# Swaps in a minibinder against a helix-turn-helix domain-containing protein

The target is a helix-turn-helix domain-containing protein.

Target sequence: MAIPTWLWQGDEGGASRTGTTERDLSAADIERVTAALDVLSDETRREILTVLYGRTEPISYSALQEAVDVRDNGRLNYHLRQLDDLLTVADGTYALNDYGETVLQSVLAQERRLRP

Starting minibinder: SSSSSDEEEELIRKAAFKHAKKEFKKYLRRNGPESAEEARAEFKRIYEAAVPLFRKLLKAASS

This is the structural model for those sequences.
């Protein structure tokens, strides 16, 4: 399949002038959003967030591990590290923070829109 | 209608476009070559969904 011309032309239209404050005021925010979306590309990490989203209280490591059925502590710990920006971790318990809730809700809404 | 707002919108759309290109590559890998028309329609759907996604998430990231 030939790559459409519009893929090649992205560099011409986007950023004609520097941002609002001599600095790219949104650059760090864009990086944060992009990282969050990349993190949620993994099915296990999406399941972790979905489990936490369904709870009204923070849950323990053991409860989370059982709910997502990831028996290898090393694997679960790796996923939780990748999710750090989206979670609140306190006293050995885990919950979505406000940003994590918004990211998860927005990704799920987008999937419903794209899949009908 | 400020020039600041216009530049912010350009940044959002550029980021959404880059994201849409990544998602489109995943679509092509899953589905293989399809008709060019179907591929263009799918990219348009992906891109149009990515713009409001990035706008919403950038607001949340800056809060």
């Amino acid at each position: 399949m030939a790559i459409p011309t519009w893929l090649w032309q992205g560099d011409e239209g986007g950023a004609s002038r520097t941002g609002t404050t001599e600095r790219d005021l949104s650059a760090a925010d864009i990086e944060r959003v992009t990282a969050a979306l990349d993190v949620l590309s993994d099915e296990t990490r999406r399941e972790i967030l979905t489990v936490l989203y369904g709870r009204t209280e923070p849950i323990s490591y053991s409860a989370l591990q059982e709910a997502v059925d990831v028996r290898d502590n090393g694997r679960l710990n790796y996923h939780l590290r990748q999710l750090d920006d989206l979670l609140t971790v306190a006293d050995g318990t885990y919950a979505l923070n406000d940003y994590g809730e918004t990211v998860l809700q927005s990704v799920l809404a987008q999937e419903r829109r794209l899949r009908p | 209608s400020s020039s600041s707002s216009d530049e912010e919108e350009e940044l959002i759309r550029k980021a959404a476009f880059k994201h849409a290109k990544k998602e489109f590559k995943k679509y092509l890998r899953r589905n293989g070559p399809e008709s060019a028309e179907e591929a263009r329609a799918e990219f348009k759907r992906i891109y149009e969904a990515a713009v409001p996604l990035f706008r919403k998430l950038l607001k949340a990231a800056s809060s």

All structures and binding outcomes here are computed rather than measured.

## Round 1

The first swaps are p.Leu11Gln and p.Arg45Lys. Leu11, in binder helix 1, rests on target Ile30; Arg45, in helix 2, lies against target Leu114 and hydrogen-bonds to its backbone. The variant's predicted affinity roughly matches that of the starting design, which remains the current lead.

Both new side chains keep their packing partners, although the hydrogen bond goes, as does binder Leu57's contact with target Ser106. Packing may matter more than the hydrogen bond at position 45.

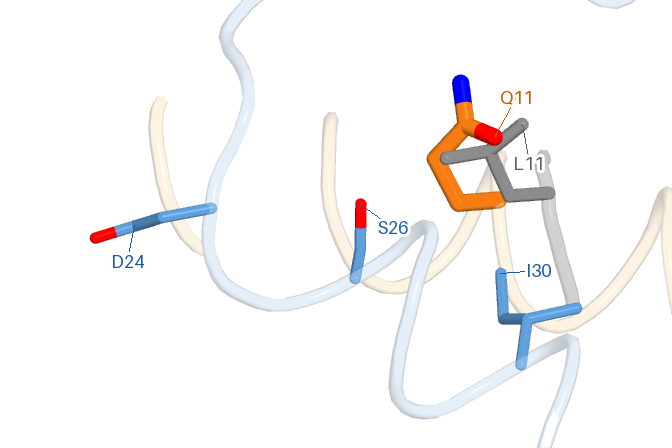
The p.Leu11Gln swap beside target Asp24, Ser26 and Ile30, with the old side chain gray, the new one orange and target residues blue. Dashes in these pictures mark polar contacts in a single prediction; the discussion ignores those that don't recur across predictions.

## Round 2

Next come p.Arg40Phe, p.Ile46Leu and p.Lys56Met, in helix 2. The old residues only graze the target: Arg40 at Trp6, Ile46 at Leu114, and Lys56 at Thr102 and Ser106. Predicted binding goes down sharply.

No reliable complex emerges, and such faint contacts do not explain why.

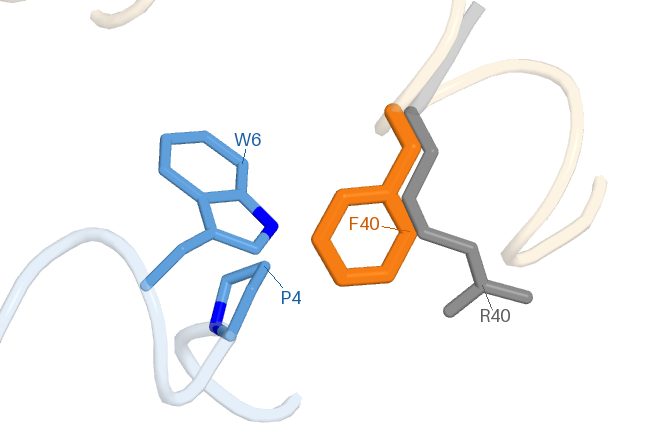
The p.Arg40Phe swap, overlaid on the earlier pose, near target Pro4 and Trp6.

## Round 3

This round combines p.Lys22Gln, p.Arg40Ala and p.Ala61Pro. Lys22 forms a salt bridge with target Asp38, and Arg40 brushes target Trp6. Ala61 touches target Tyr99 and makes a backbone hydrogen bond to target Arg32. Under these swaps, modelled binding is far worse.

The binder cannot be placed with confidence. Glutamine cannot keep the salt bridge and proline may distort the end of helix 2, so either could contribute.

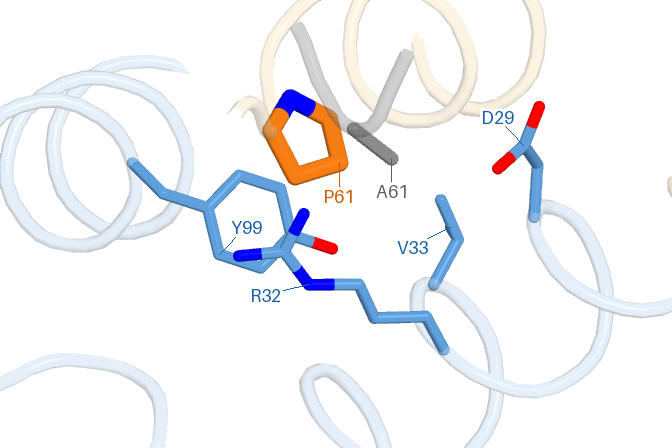
The p.Ala61Pro swap, overlaid on the earlier pose, near target Asp29, Arg32, Val33 and Tyr99.

## Round 4

Here p.Leu11Val shortens the residue on target Ile30, and p.Lys56Asn shortens the one skimming target Thr102 and Ser106. The pair is predicted to make the binder less potent than the current lead.

The pose shifts, bringing Val11 onto target Leu25, while Asn56 just reaches target Ser106. Despite some new contacts, binder Arg45 loses target Leu114, binder Ala60 loses target Tyr99, and binder Glu23 approaches the like-charged target Asp38. This rearrangement probably accounts for the decline.

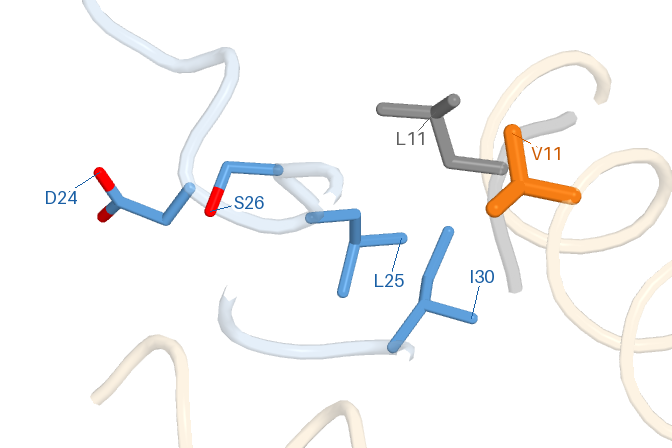
The p.Leu11Val swap beside target Asp24, Leu25, Ser26 and Ile30.

## Round 5

The swaps are p.Glu7Ile and p.Arg45Gly. Glu7 has no steady partner, whereas Arg45 holds target Leu114. By the model's reckoning, this is a weaker binder than the current lead.

Neither new residue engages the target. Glycine is the likelier culprit, since it has no side chain to cover that leucine and tends to destabilize helices.

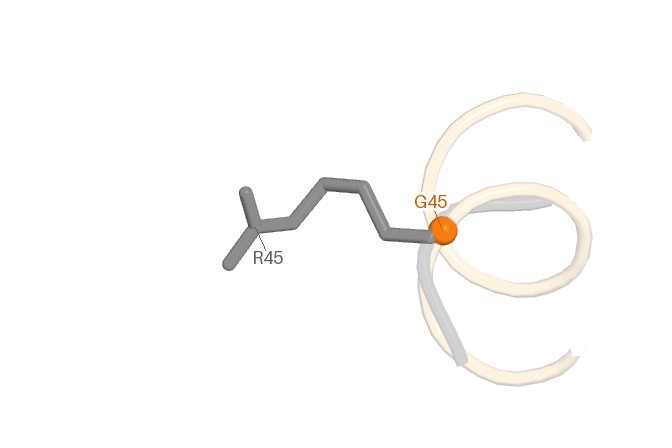
The p.Arg45Gly swap, with the old binder overlaid on the new pose and no target residue near enough to draw.

## Round 6

Now p.Leu11Gln returns with p.His19Arg and p.Arg45Tyr. The old residues contact target Ile30, Leu37 and Leu114, respectively. The variant's computed affinity is lower than the current lead's.

Arg19 keeps target Leu37 and adds a salt bridge to target Asp38, but Gln11 merely brushes target Asp24 and Tyr45 finds no steady partner. The lost packing seems to outweigh the new charge pair.

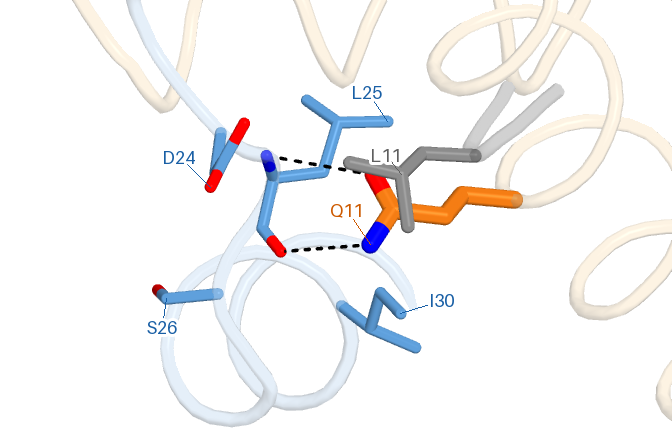
The p.Leu11Gln swap beside target Asp24, Leu25, Ser26 and Ile30.

## Round 7

Helix 1 takes p.Leu11Pro, p.Phe24Ile and p.Leu28Met. Of the old residues, only Leu11 has a steady partner, target Ile30. Predicted binding goes down.

Pro11 keeps that contact, Ile24 meets target Leu7, and Met28 grazes the target's N-terminal segment. The contacts do not explain the loss, though proline may strain the helix.

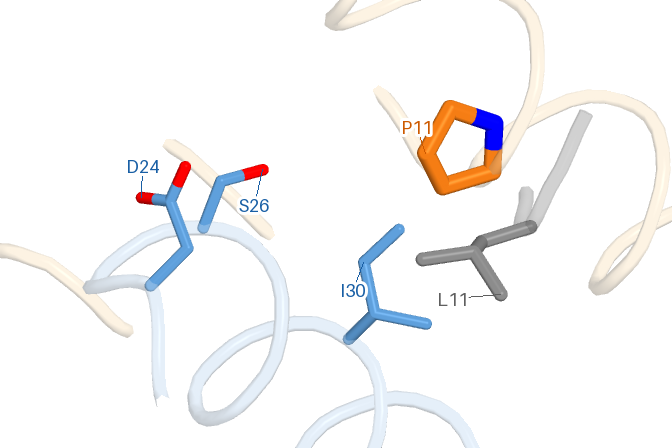
The p.Leu11Pro swap beside target Asp24, Ser26 and Ile30.

## Round 8

This variant carries p.Phe24Tyr, p.Leu53Asp and p.Ala61Gln. Phe24 has no steady contact, Leu53 nestles among target Leu37, Ser106 and Gln110, and Ala61 meets target Arg32 and Tyr99. Under these swaps, modelled binding is much worse.

There is no trustworthy pose to inspect. I suspect Asp53, because burying a carboxylate against a leucine is costly, but its effect is not isolated.

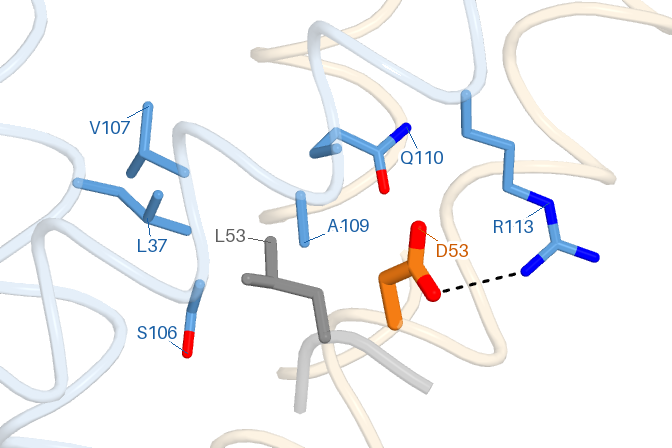
The p.Leu53Asp swap among target Leu37, Ser106, Val107 and Gln110.

## Round 9

The swaps are p.Leu11Arg, p.Glu42Tyr and p.Ala61Leu. Leu11 sits on target Ile30, Glu42 lacks a steady partner, and Ala61 meets target Arg32 and Tyr99. Together they are predicted to make the binder more potent, and all three pass into the current lead.

Arg11 lies along target Ala27 and Ile30, and Tyr42 hydrogen-bonds to the backbone of target Leu114. Leu61 gives up the backbone hydrogen bond but packs against target Asp29, Arg32 and Tyr99. Binder Lys56 also gains a hydrogen bond to target Ser106. Longer reach at the edges of the interface plausibly helps, though no single swap can take the credit.

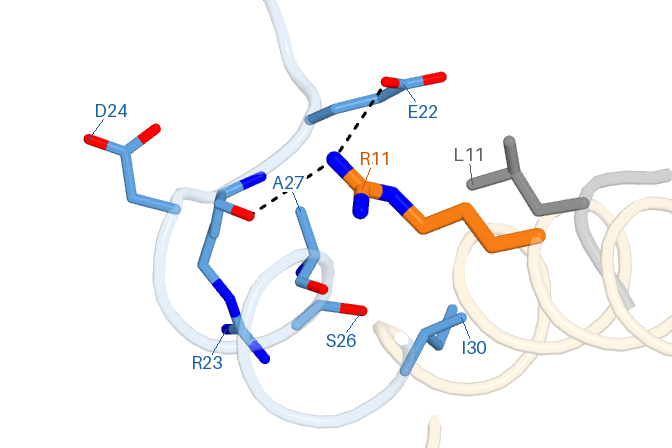
The p.Leu11Arg swap near target Arg23, Ala27 and Ile30.

## Round 10

Next are p.Glu34Ala and p.Arg45Glu. Glu34, in the binder's loop, grazes target Met1. Arg45 still covers target Leu114 but now hydrogen-bonds to the backbone of target Arg113. By the model's reckoning, the variant binds far more weakly than the current lead.

Ala34 has no steady contact, and Glu45 hardly reaches target Leu114. A negative charge probably suits this spot poorly, since the target helix ends here and exposes its carbonyl oxygens.

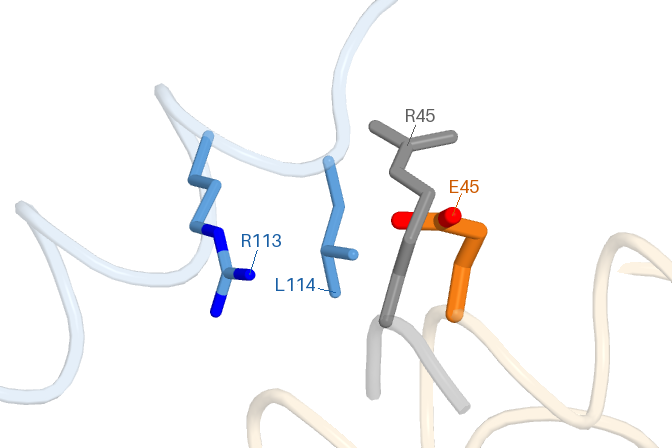
The p.Arg45Glu swap beside target Arg113 and Leu114.

## Round 11

Helix 2 takes p.Pro52Glu and p.Phe54Tyr. Pro52 has no steady partner, while Phe54 rests on target Val33 and Leu37. Predicted affinity increases, and both swaps join the current lead.

Glu52 forms a salt bridge with target Arg113. Tyr54 keeps the ring's contacts, adds target Ile30 and Thr34, and hydrogen-bonds to that threonine. Either gain could matter, as could removing a proline from the helix.

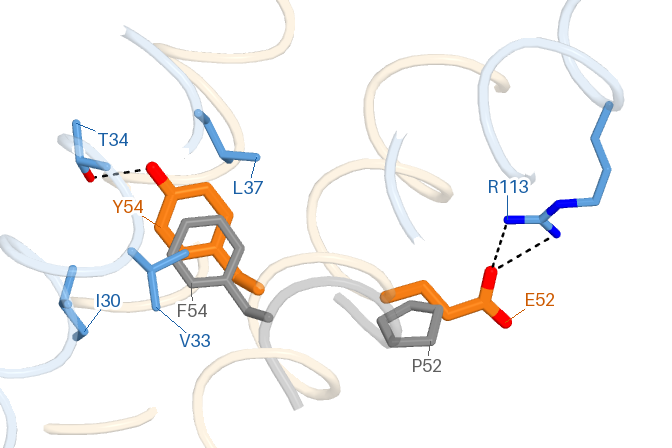
The p.Phe54Tyr and p.Pro52Glu swaps with target Ile30, Val33, Thr34, Leu37 and Arg113.

## Round 12

This round combines p.Glu7Gln, p.Ala15Pro and p.Tyr54Glu. Glu7 now pairs with target Arg23, Ala15 skims target Ile30 and Thr34, and Tyr54 covers the target helix from Ile30 to Leu37. Computed binding drops steeply.

No convincing pose is found. A lost salt bridge, a mid-helix proline and a charge on a largely nonpolar patch are all plausible causes.

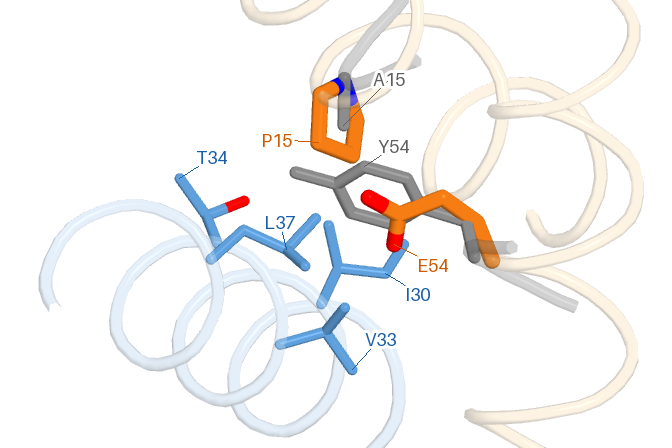
The p.Tyr54Glu and p.Ala15Pro swaps, overlaid on the earlier pose, near target Ile30, Val33, Thr34 and Leu37.

## Round 13

The swaps p.His19Trp, p.Leu53Tyr and p.Tyr54Leu replace three residues that converge on target Leu37. Under them, predicted binding is far worse.

The binder's placement becomes uncertain. Larger rings at 19 and 53 may crowd this region, while Leu54 lacks tyrosine's ring and hydroxyl.

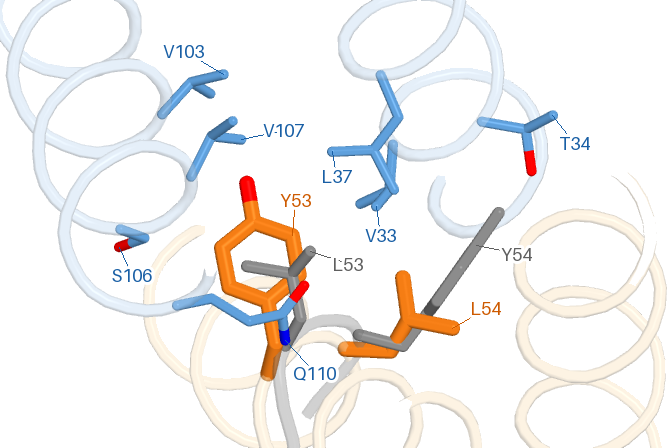
The p.Leu53Tyr and p.Tyr54Leu swaps, overlaid on the earlier pose, near target Val33, Thr34, Leu37, Ser106 and Gln110.

## Round 14

Here we have p.His19Leu, p.Lys26Asp and p.Tyr54Val. His19 touches target Leu37, Lys26 grazes target Ser41, and Tyr54 spans target Ile30, Val33, Thr34 and Leu37. The set is expected to leave the binder much less potent than the current lead.

Again there is no dependable pose. Every variant lacking an aromatic residue at 54 fares this way, which suggests the ring matters, although each carries other swaps.

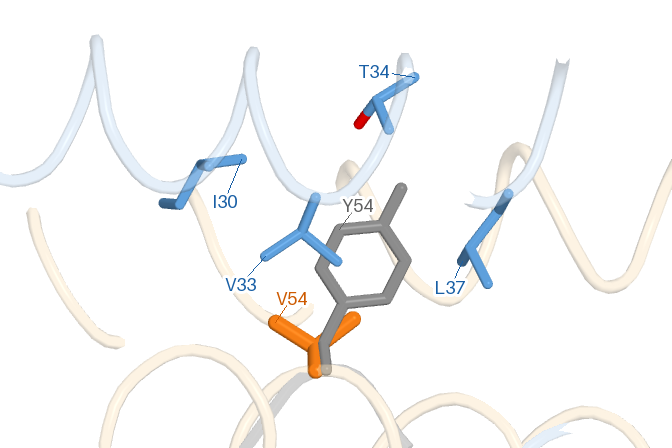
The p.Tyr54Val swap, overlaid on the earlier pose, near target Ile30, Val33, Thr34 and Leu37.

## Round 15

The swaps are p.Glu8Leu and p.Ala49Leu. Glu8 brushes target Ser26 and Ile30. Ala49 sits against target Gln110 and Leu114, with a backbone hydrogen bond to the glutamine. By the model's reckoning, the variant binds about as well as the current lead, which stays.

Leu8 remains peripheral, and Leu49 adds packing against target Arg113 but loses the hydrogen bond, possibly an even trade.

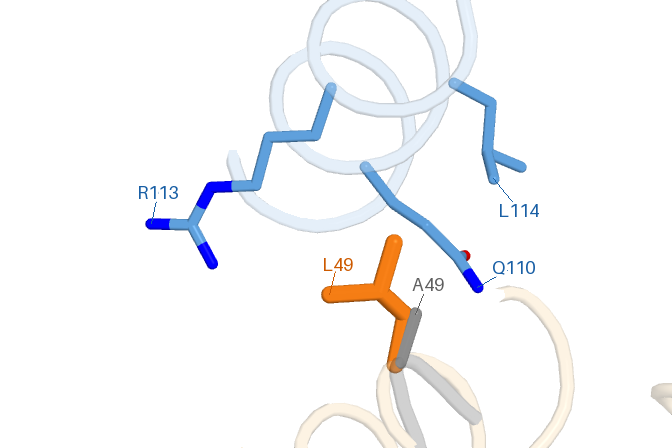
The p.Ala49Leu swap near target Gln110, Arg113 and Leu114, with the old binder overlaid on the new pose.

## Round 16

Next come p.Glu7Trp, p.Asn31Phe and p.Leu57Trp. Glu7 pairs with target Arg23, Asn31 has no steady contact, and Leu57 fits among target Val33, Leu37, Thr102 and Val103. The variant's predicted affinity is greatly reduced.

No credible complex results. Leu57 occupies the groove between two target helices, where tryptophan may be too large, and losing the salt bridge could add to the cost.

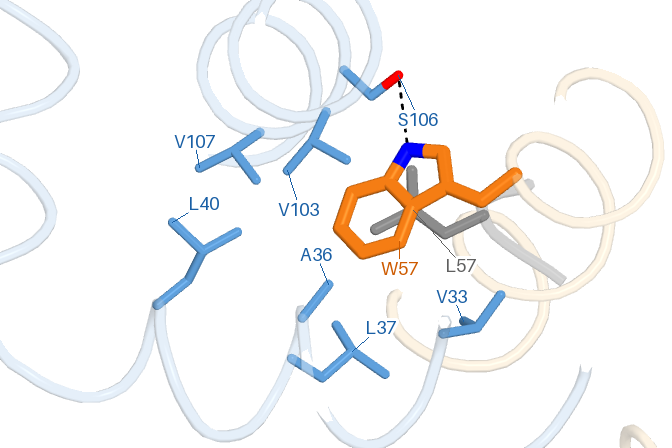
The p.Leu57Trp swap among target Val33, Leu37, Val103 and Ser106.

## Round 17

This round pairs p.Leu53His with p.Leu58Met. Leu53 contacts target Leu37, Ser106 and Gln110, and Leu58 contacts target Asp29, Ile30 and Val33. Modelled binding falls a long way.

The pose is unresolved, as it is with aspartate or tyrosine at 53. That position probably needs an aliphatic side chain, though Met58 may share the blame.

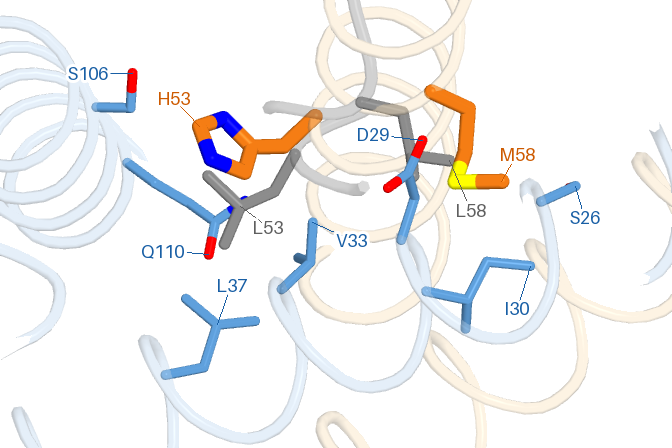
The p.Leu53His and p.Leu58Met swaps, overlaid on the earlier pose, near target Asp29, Ile30, Val33, Leu37, Ser106 and Gln110.

## Round 18

The swaps are p.Lys25Arg, p.Ala60Phe and p.Ser62Asn. Only Ala60 has a steady partner, target Tyr99. Under these swaps, predicted binding is better, and all three enter the current lead.

Phe60 spreads over target Asp98, Tyr99 and Thr102, while Asn62 grazes target Asp29 and Arg25 stays unengaged. The added aromatic surface is the likeliest explanation, though it is not tested alone.

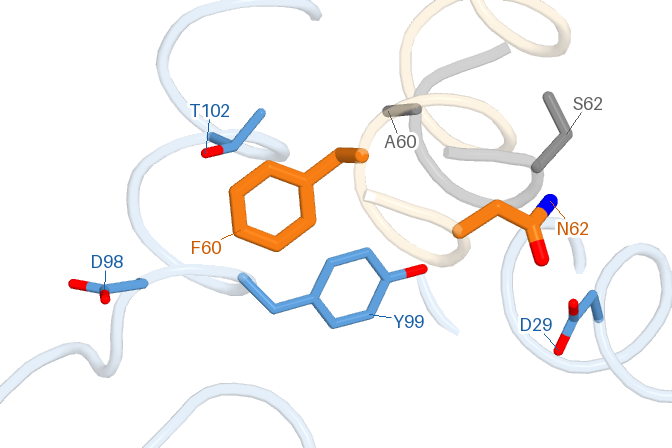
The p.Ala60Phe and p.Ser62Asn swaps with target Asp29, Asp98, Tyr99 and Thr102.

## Round 19

Here p.Glu23Met accompanies p.Ala50Asn. Glu23 sits near the like-charged target Glu111, and Ala50 has no steady contact. The pair is predicted to leave the binder about equally potent, so the current lead stands.

Met23 skims target Gln110 and Leu114, and Asn50 hydrogen-bonds to that glutamine. The pose also shifts, with binder Leu28 gaining target Trp8 and binder Leu53 losing target Val107. Gains and losses may simply cancel.

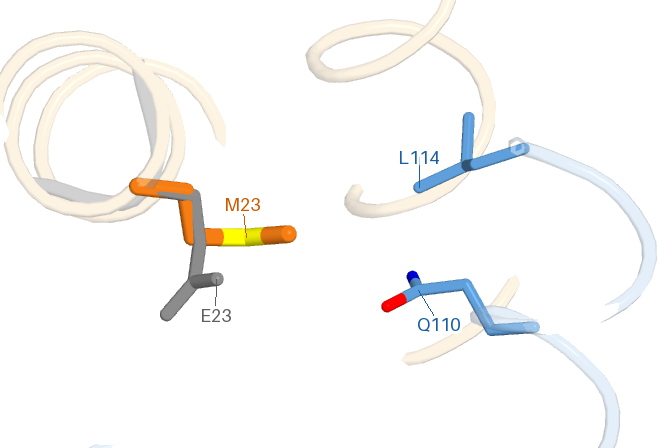
The p.Glu23Met swap near target Gln110 and Leu114, with the old binder overlaid on the new pose.

## The final design and what the target wants

The best design is the lead from round 18, predicted to bind far better than the start. It carries p.Leu11Arg, p.Lys25Arg, p.Glu42Tyr, p.Pro52Glu, p.Phe54Tyr, p.Ala60Phe, p.Ala61Leu and p.Ser62Asn.

Final sequence: SSSSSDEEEERIRKAAFKHAKKEFRKYLRRNGPESAEEARAYFKRIYEAAVELYRKLLKFLNS

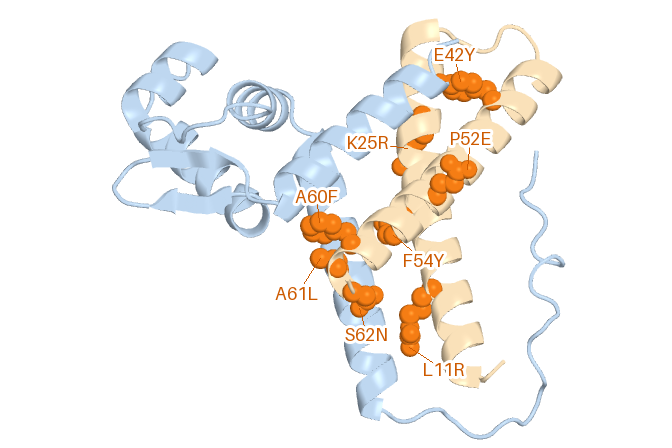
The final complex, with the target pale blue, the binder pale orange and side chains that differ from the start as orange spheres.

The predictions favor a largely nonpolar face on binder helix 2, laid across the target helices bearing Ile30, Val33 and Leu37 on one side and Tyr99 through Leu114 on the other. Its core is leucine at binder positions 53, 57 and 58, plus an aromatic ring at 54, where tyrosine also hydrogen-bonds to target Thr34. Larger hydrophobic residues at 60 and 61 extend that face around target Tyr99.

At the rim, they favor arginine or lysine at binder position 45 and tyrosine at 42, both by target Leu114. From helix 1, Arg11 covers target Ile30 and His19 covers target Leu37. Binder Glu7, Lys22 and Glu52 supply opposite charges for target Arg23, Asp38 and Arg113, respectively.

The predictions argue against new prolines in the helices, polar or bulky replacements at 53, nonaromatic residues at 54, tryptophan at 57, and glycine, tyrosine or glutamate at 45. Because the swaps always come in groups, each of these preferences remains an inference.